# Nanobody variants against a DUF4258 domain-containing protein

The target is a bacterial DUF4258 domain-containing protein.

Target sequence: MPGEATADDVEIIRKRVRQEQFLLSKHATKRMDLRARTLADIRQVILSGEVVREYPDEKPYPEYLFLGYPRGRNDPCYVVVASNDETIIVTVHDYDPEVYEPDHRTRRRTQ

Starting nanobody, numbered sequentially rather than by an antibody scheme: QVQLQESGGGLVQAGGSLRLSCAASGNTKSLFLMGWYRQAPGKEREFVAAISGYGSDVYADSVKGRFTISRDNAKNTVYLQMNSLKPEDTAVYYCASGYGDYWGQGTQVTVSS

This is the structural model for those sequences.
Amino acid sequence: MPGEATADDVEIIRKRVRQEQFLLSKHATKRMDLRARTLADIRQVILSGEVVREYPDEKPYPEYLFLGYPRGRNDPCYVVVASNDETIIVTVHDYDPEVYEPDHRTRRRTQ
Amino acid sequence: QVQLQESGGGLVQAGGSLRLSCAASGNTKSLFLMGWYRQAPGKEREFVAAISGYGSDVYADSVKGRFTISRDNAKNTVYLQMNSLKPEDTAVYYCASGYGDYWGQGTQVTVSS
Repeated sequence: MPGEATADDVEIIRKRVRQEQFLLSKHATKRMDLRARTLADIRQVILSGEVVREYPDEKPYPEYLFLGYPRGRNDPCYVVVASNDETIIVTVHDYDPEVYEPDHRTRRRTQ
Repeated sequence: QVQLQESGGGLVQAGGSLRLSCAASGNTKSLFLMGWYRQAPGKEREFVAAISGYGSDVYADSVKGRFTISRDNAKNTVYLQMNSLKPEDTAVYYCASGYGDYWGQGTQVTVSS
């Protein structure tokens, strides 16, 4: 099926993150500071979390939304990763109940 | 902390060519993915091309085969060679770096038929 390559792409991202071969955008750094997220938290979300959204047509690079729980089930943490030739941490955000259902995965419909 | 300055825009007839330049200055350690976006009046900004720190390039489908992005690391400069220009390429072209962390002021490209 189309989309099987995304599993390979996610494993490439995780391999690079394990090897500390990634770039951190200035925007992501600011978000980490505001949310009191450490680089260890971000790495845990990517390495042990779940990809809940994929944006294969995003430019310049495809993007992936990882969801993880650095401090347990009450601490959902979302990490946006762009990846092709380079792997880039684009942004980090917390659970927003106006955006997501209580399952942390299903987006609410607006209006 | 990083400044991007575009140059090379102008008026050209359809089928012609232009070469845009984007010179970066300041803290160049923040420069990794560099590229070009464009915005026509009344439209959203759209991606054109990008080049990685490793030299790999990515293009929007609408410009593949006509535009070439390249990088001169000694000058901290990225170029966009635009060939076979069409009226629909008319836009303000913006240089960007750091996956959208930094933007230039834009340079106008106008392609007349």

All structures and binding outcomes described here are computed predictions, and none has been measured.

## Position 99 in CDR3

The sequence containing p.Tyr99Met is predicted to bind more loosely than the starting design, which remains the template, the best design so far. Binder Tyr99 lies against target Pro60, Ala82, Ile88 and Val90 and hydrogen-bonds to target Glu63. The mutant cannot be placed reliably, but methionine plausibly suffers from having neither ring nor hydroxyl.

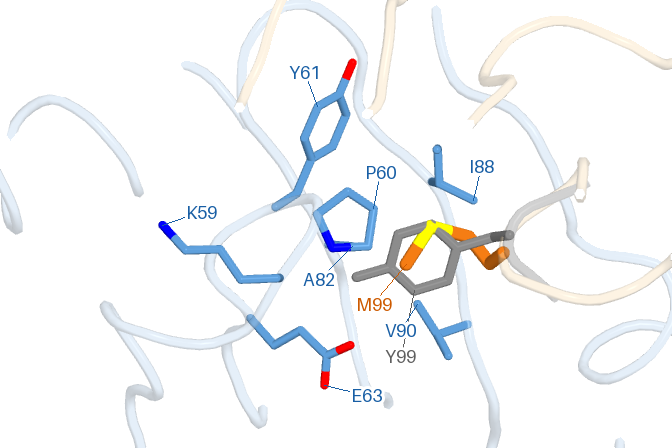
The p.Tyr99Met site, with the old side chain in gray, the new one in orange, and target residues including Pro60, Glu63 and Ile88 in blue. Dashes in these pictures mark polar contacts in a single prediction; some don't hold up in repeat predictions, and the text doesn't count them.

Judged against the template, the p.Tyr99Trp mutant's predicted hold is looser. Its binding geometry is uncertain. Tryptophan is aromatic but larger, with a differently placed hydrogen-bond donor, so it may not reproduce tyrosine's fit between target Pro60, Ile88 and Glu63.

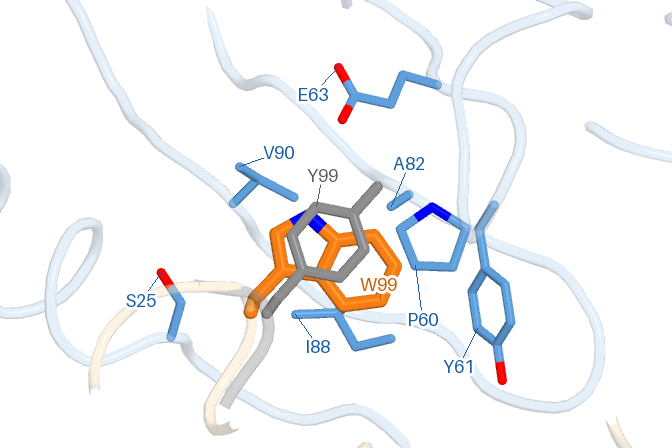
Mutation p.Tyr99Trp with target Pro60, Glu63, Ala82, Ile88 and Val90.

The p.Tyr99Leu mutant, built from the same template, is the weaker binder in the model. No dependable complex emerges. Leucine suits nonpolar neighbours in principle, but it lacks a flat ring and cannot hydrogen-bond to target Glu63.

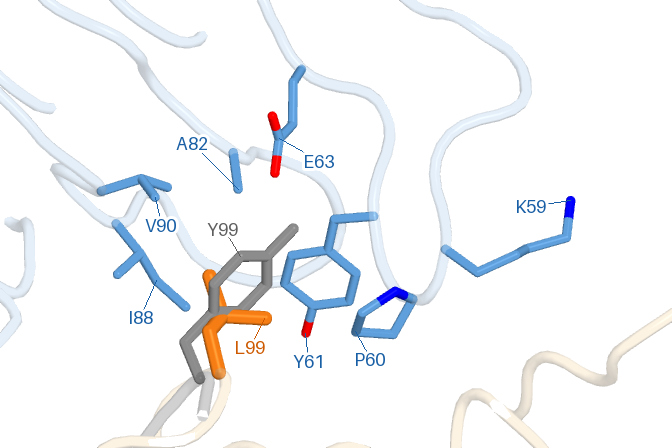
Mutation p.Tyr99Leu with target Pro60, Glu63, Ile88 and Val90.

## Loop positions around the binding site

With p.Gly53Lys present, the binder's hold is expected to loosen. The backbone of Gly53, in CDR2, hydrogen-bonds to target Glu86. A lysine side chain may disturb that arrangement despite its complementary charge, although the mutant's placement is too uncertain to tell.

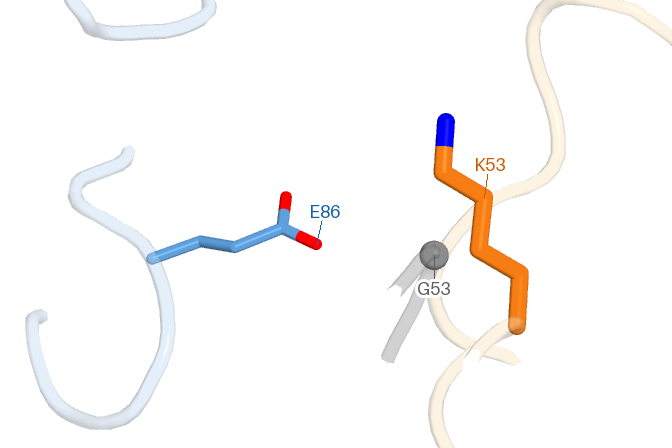
Mutation p.Gly53Lys beside target Glu86.

For the mutant combining p.Leu33Met and p.Asp101Val, the computed verdict is detrimental. In the template, Leu33 rests on target Pro60 and Tyr61, while Asp101 hydrogen-bonds to the target backbone at the helical residues Lys26 and His27. A valine side chain cannot make those bonds, but the mutant has no reliable structure and neither mutation is tested alone.

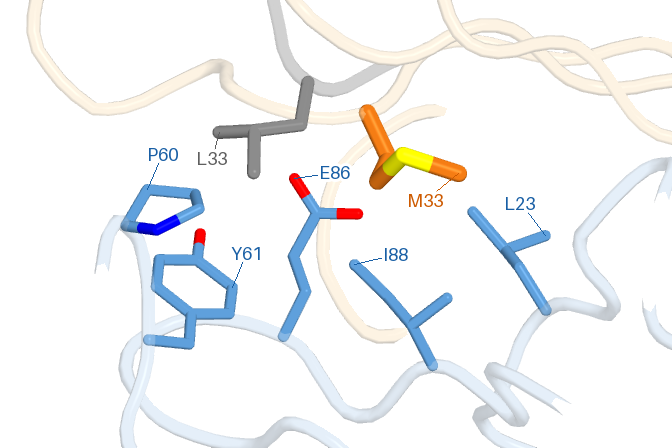
Mutation p.Leu33Met with target Leu23, Pro60, Tyr61 and Ile88.

Carrying p.Tyr102Trp, the binder is essentially unchanged in predicted binding, and the template stays. Tyr102 only grazes target Lys26, whereas tryptophan lies against it, and binder Phe32 gains a contact with target Glu86. The added contact brings no evident benefit.

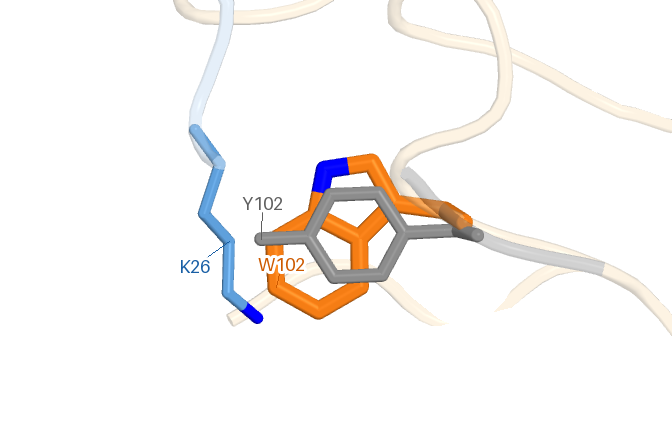
Mutation p.Tyr102Trp beside target Lys26.

The sequence containing p.Ser30Tyr is predicted to bind far more tightly and becomes the template. Ser30, in CDR1, makes no lasting contact with the target, but tyrosine reaches target Lys26. An aromatic ring is a good partner for lysine's long hydrocarbon stem and terminal charge, which probably explains the gain.

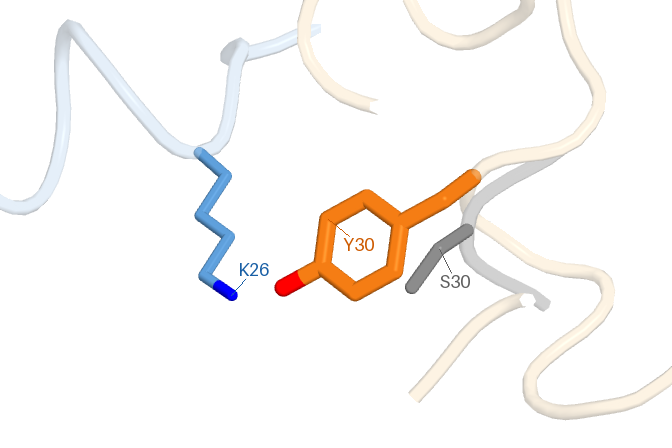
Mutation p.Ser30Tyr beside target Lys26.

## Contacts with the target's loops, helix and strands

Against this new template, the mutant with p.Ala50Met and p.Val58Tyr has a far looser modelled hold. Binder Ala50 and Val58 both brush target Pro60, and Val58 also lightly meets target Tyr61 and Asn84. Larger side chains may crowd these target loops, though no trustworthy complex shows this and either mutation could be responsible.

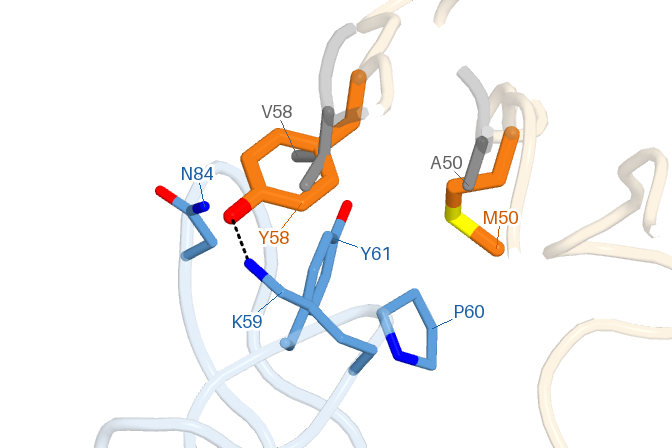
Mutations p.Val58Tyr and p.Ala50Met with target Lys59, Pro60, Tyr61 and Asn84.

Built from the template, the mutant with p.Tyr54Ser and p.Asp101Leu is predicted to be much the weaker binder. Its own contacts are unresolved. Serine removes the ring that lies along target Asp85 and Glu86, and leucine removes the carboxylate that suits the backbone of target Lys26 and His27. Either loss could contribute.

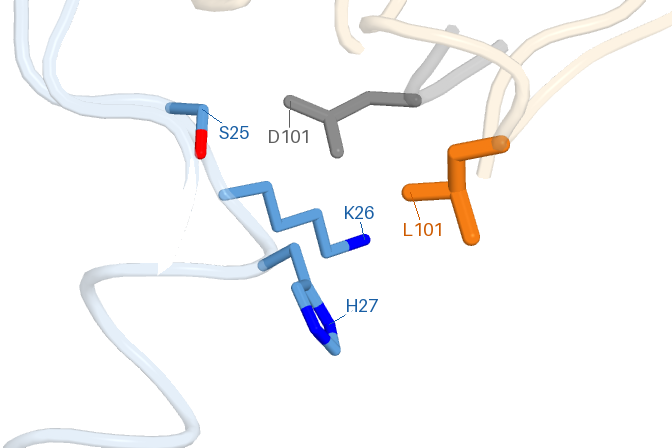
Mutation p.Asp101Leu with target Ser25, Lys26 and His27.

Once p.Leu33Phe is introduced, the hold is expected to loosen greatly. In this template, Leu33 fits against target Pro60, Tyr61 and Ile88, while the mutant finds no convincing placement. Phenylalanine is also hydrophobic, so its bulk and rigid shape are the likelier problem.

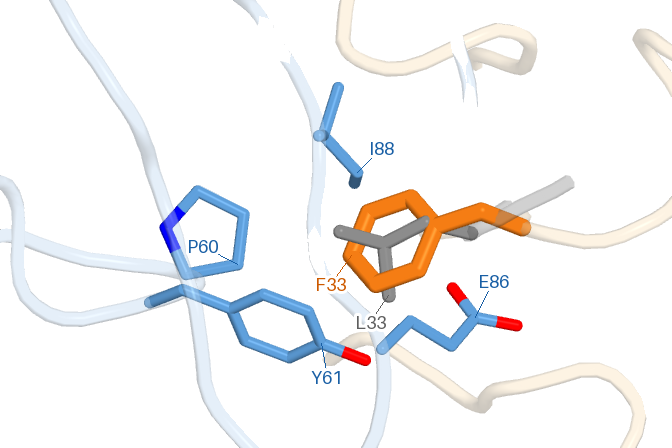
Mutation p.Leu33Phe with target Pro60, Tyr61, Glu86 and Ile88.

The computed verdict on p.Ser52Thr together with p.Asp101Glu is strongly detrimental. Binder Ser52 hydrogen-bonds to target Asp85 and touches Glu86, while binder Asp101 engages the backbone of the target helix. Both mutations preserve the functional group but add a carbon, suggesting that at least one site needs precise geometry. The mutant complex is too uncertain to say which.

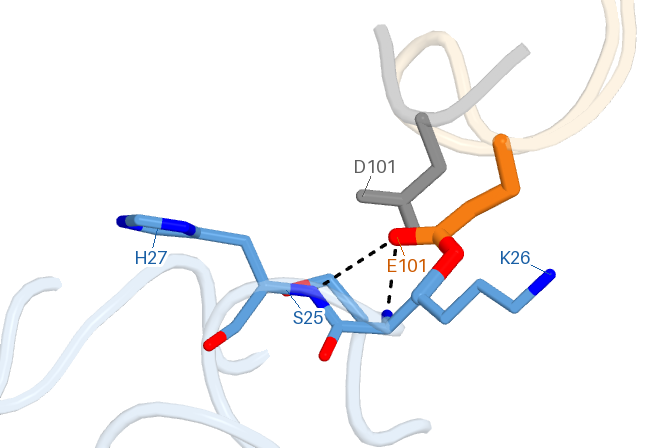
Mutation p.Asp101Glu with target Ser25, Lys26 and His27.

Carrying p.Tyr99Leu and p.Asp101Glu, the binder is severely impaired in predicted binding and has no well-defined position on the target. In this template, Tyr99 hydrogen-bonds to the backbone of target Tyr61 as well as to Glu63. Leucine can do neither and is already unfavourable alone in the starting design, so glutamate's share is unknown.

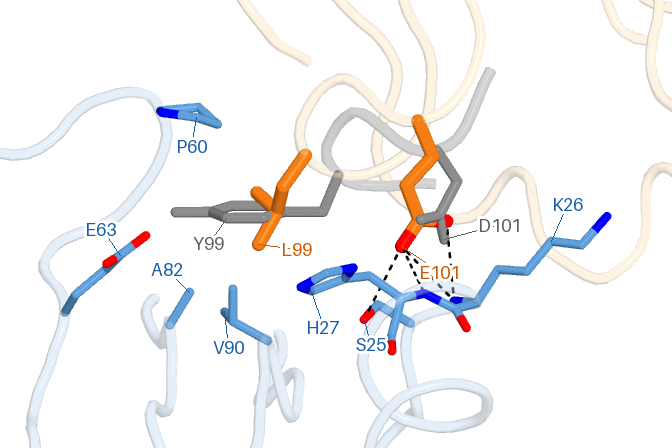
Mutations p.Tyr99Leu and p.Asp101Glu with target Lys26, His27, Pro60 and Glu63.

The sequence containing p.Tyr99Phe is predicted to bind far more loosely. Phenylalanine keeps the ring contacts with target Pro60, Ala82, Ile88 and Val90 but loses the hydrogen bonds to Glu63 and the Tyr61 backbone. Since only the hydroxyl is removed, these bonds appear to supply much of tyrosine's value.

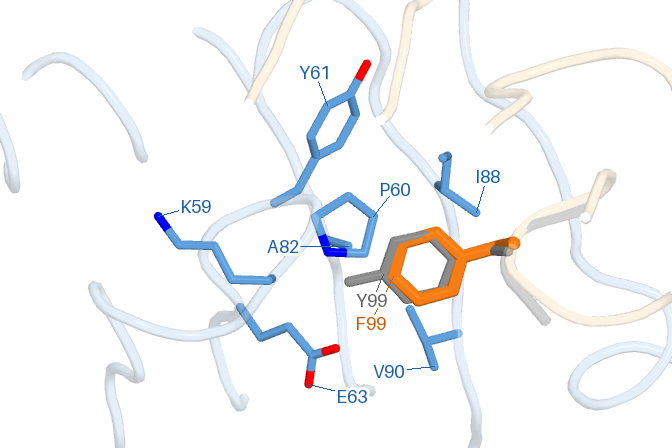
Mutation p.Tyr99Phe with target Pro60, Tyr61, Glu63 and Ile88.

## CDR2 beside target Asp85 and Glu86

Judged against the template, the p.Gly53Arg mutant's modelled hold is firmer, and the mutation is carried forward. Gly53 here only skims target Glu86, whereas arginine forms a salt bridge with it. Charge alone does not explain the gain, given the earlier result with lysine. Arginine's reach and broad guanidinium group may matter, as may the different template.

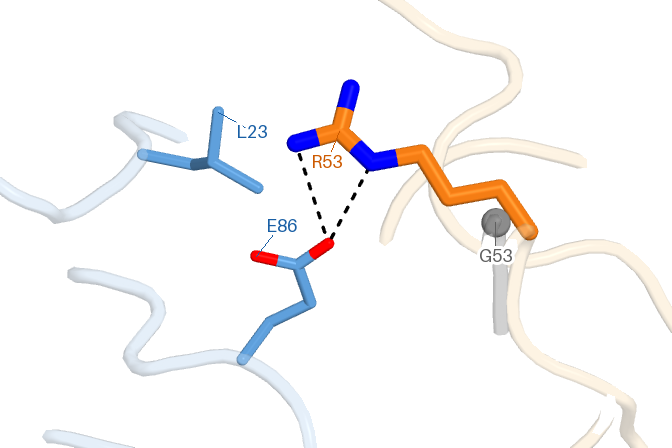
Mutation p.Gly53Arg with target Leu23 and Glu86.

The mutant with p.Lys29Ser and p.Tyr54Arg, built on that design, is the stronger predicted binder and becomes the template. Where Tyr54 merely leans on target Glu86, Arg54 forms salt bridges with Asp85 and Glu86 and hydrogen-bonds to the Asp85 backbone. Binder Arg53 loses its salt bridge, while Ala50 gains contact with target Pro60 and Tyr102 a hydrogen bond to target Lys26. Position 29 has no stable contact before or after, so Arg54 offers the more visible explanation, but the two effects are not separated.

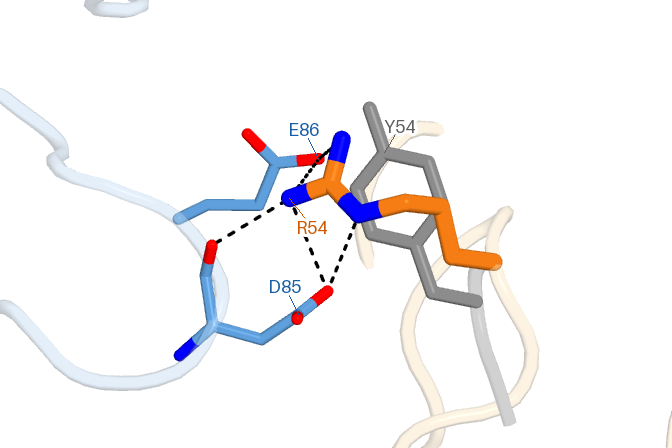
Mutation p.Tyr54Arg with target Asp85 and Glu86.

## CDR1 position 30 and CDR3 position 99

With the reversion p.Tyr30Ser present, the hold is expected to loosen. The contact between position 30 and target Lys26 disappears. Binder Ala50 also loses its contact with target Pro60, Asp101 its bond to the target His27 backbone, and Tyr102 its bond to target Lys26. The ring may therefore help seat other parts of the binder.

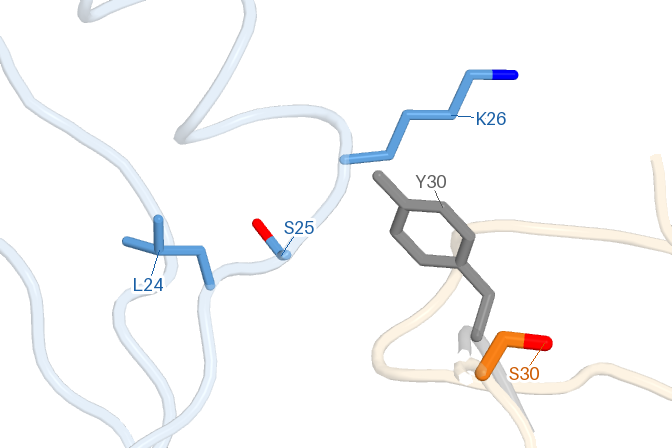
Mutation p.Tyr30Ser with target Leu24, Ser25 and Lys26.

For p.Tyr99Phe in the current template, the computed verdict is again strongly detrimental. The ring retains its neighbours, but the hydrogen bonds to target Glu63 and Tyr61 are gone, as are the Ala50 contact with target Pro60 and the Tyr102 bond to target Lys26. The added arginines evidently do not compensate for the missing hydroxyl.

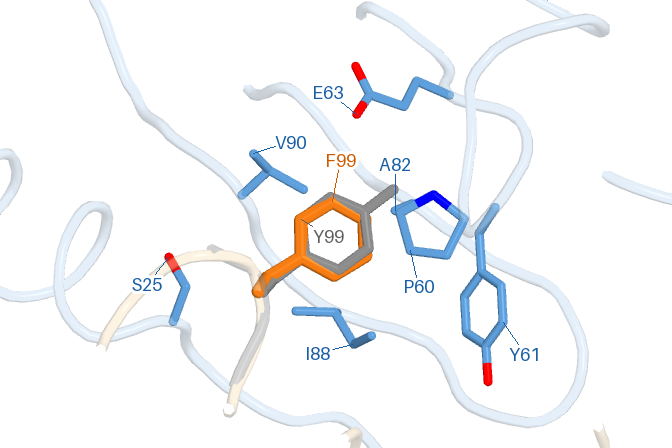
Mutation p.Tyr99Phe with target Pro60, Tyr61, Glu63, Ala82 and Val90.

Carrying p.Tyr30Arg, the binder is impaired in predicted binding relative to the template. Arginine trades the ring contact with target Lys26 for a hydrogen bond to the backbone of target Leu24. Binder Ser52 gains contact with target Glu86, but Arg54 loses its salt bridge to that residue and sits near the like-charged target Arg16. Binder Tyr102 also loses its bond to target Lys26. These losses appear to outweigh the new contacts.

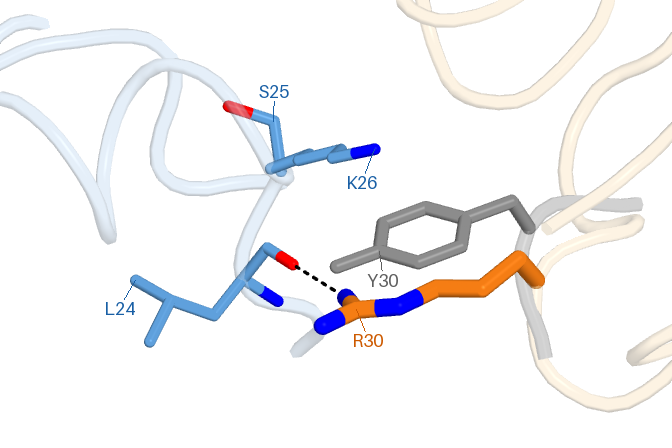
Mutation p.Tyr30Arg with target Leu24, Ser25 and Lys26.

## The interface as a whole

The best design of the series carries p.Lys29Ser, p.Ser30Tyr, p.Gly53Arg and p.Tyr54Arg. It is predicted to bind far better than the starting design, and its interface is modelled with confidence.

Final sequence: QVQLQESGGGLVQAGGSLRLSCAASGNTSYLFLMGWYRQAPGKEREFVAAISRRGSDVYADSVKGRFTISRDNAKNTVYLQMNSLKPEDTAVYYCASGYGDYWGQGTQVTVSS

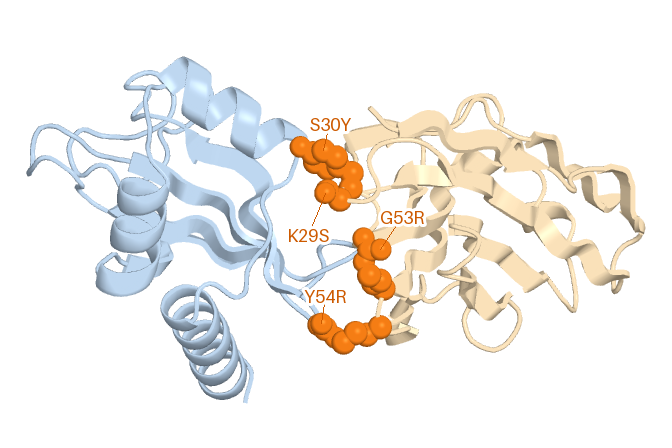
The whole final complex, with the target in pale blue, the binder in pale orange, and side chains that differ from the start as orange spheres.

The predictions most clearly favor tyrosine at binder position 99. Its ring lies among target Pro60, Tyr61, Ala82, Ile88 and Val90, and its hydroxyl bonds to Glu63 and the Tyr61 backbone. Methionine, leucine, tryptophan and even phenylalanine fare worse. Tyrosine is also preferred over serine or arginine at position 30, against target Lys26.

Opposite the acidic target residues Asp85 and Glu86, the favored design has arginines at positions 53 and 54, beside a small hydrogen-bonding Ser52. Arg54 holds the salt bridges in the final complex, although it is tested only alongside Ser29. Binder Phe32 adds nonpolar contact with target Leu23 and Ile88, and binder Leu33 and Phe47 cover the target loop around Pro60. Binder Asp101 suits the backbone of target Lys26 and His27, and every mutant replacing it fares worse, though always with a second mutation.

The predictions argue against phenylalanine at position 33, against enlarging positions 50 and 58 together, and against assuming that lysine can stand in for arginine at position 53. Above all, they disfavor losing the hydroxyl of Tyr99, even when the ring's contacts are preserved.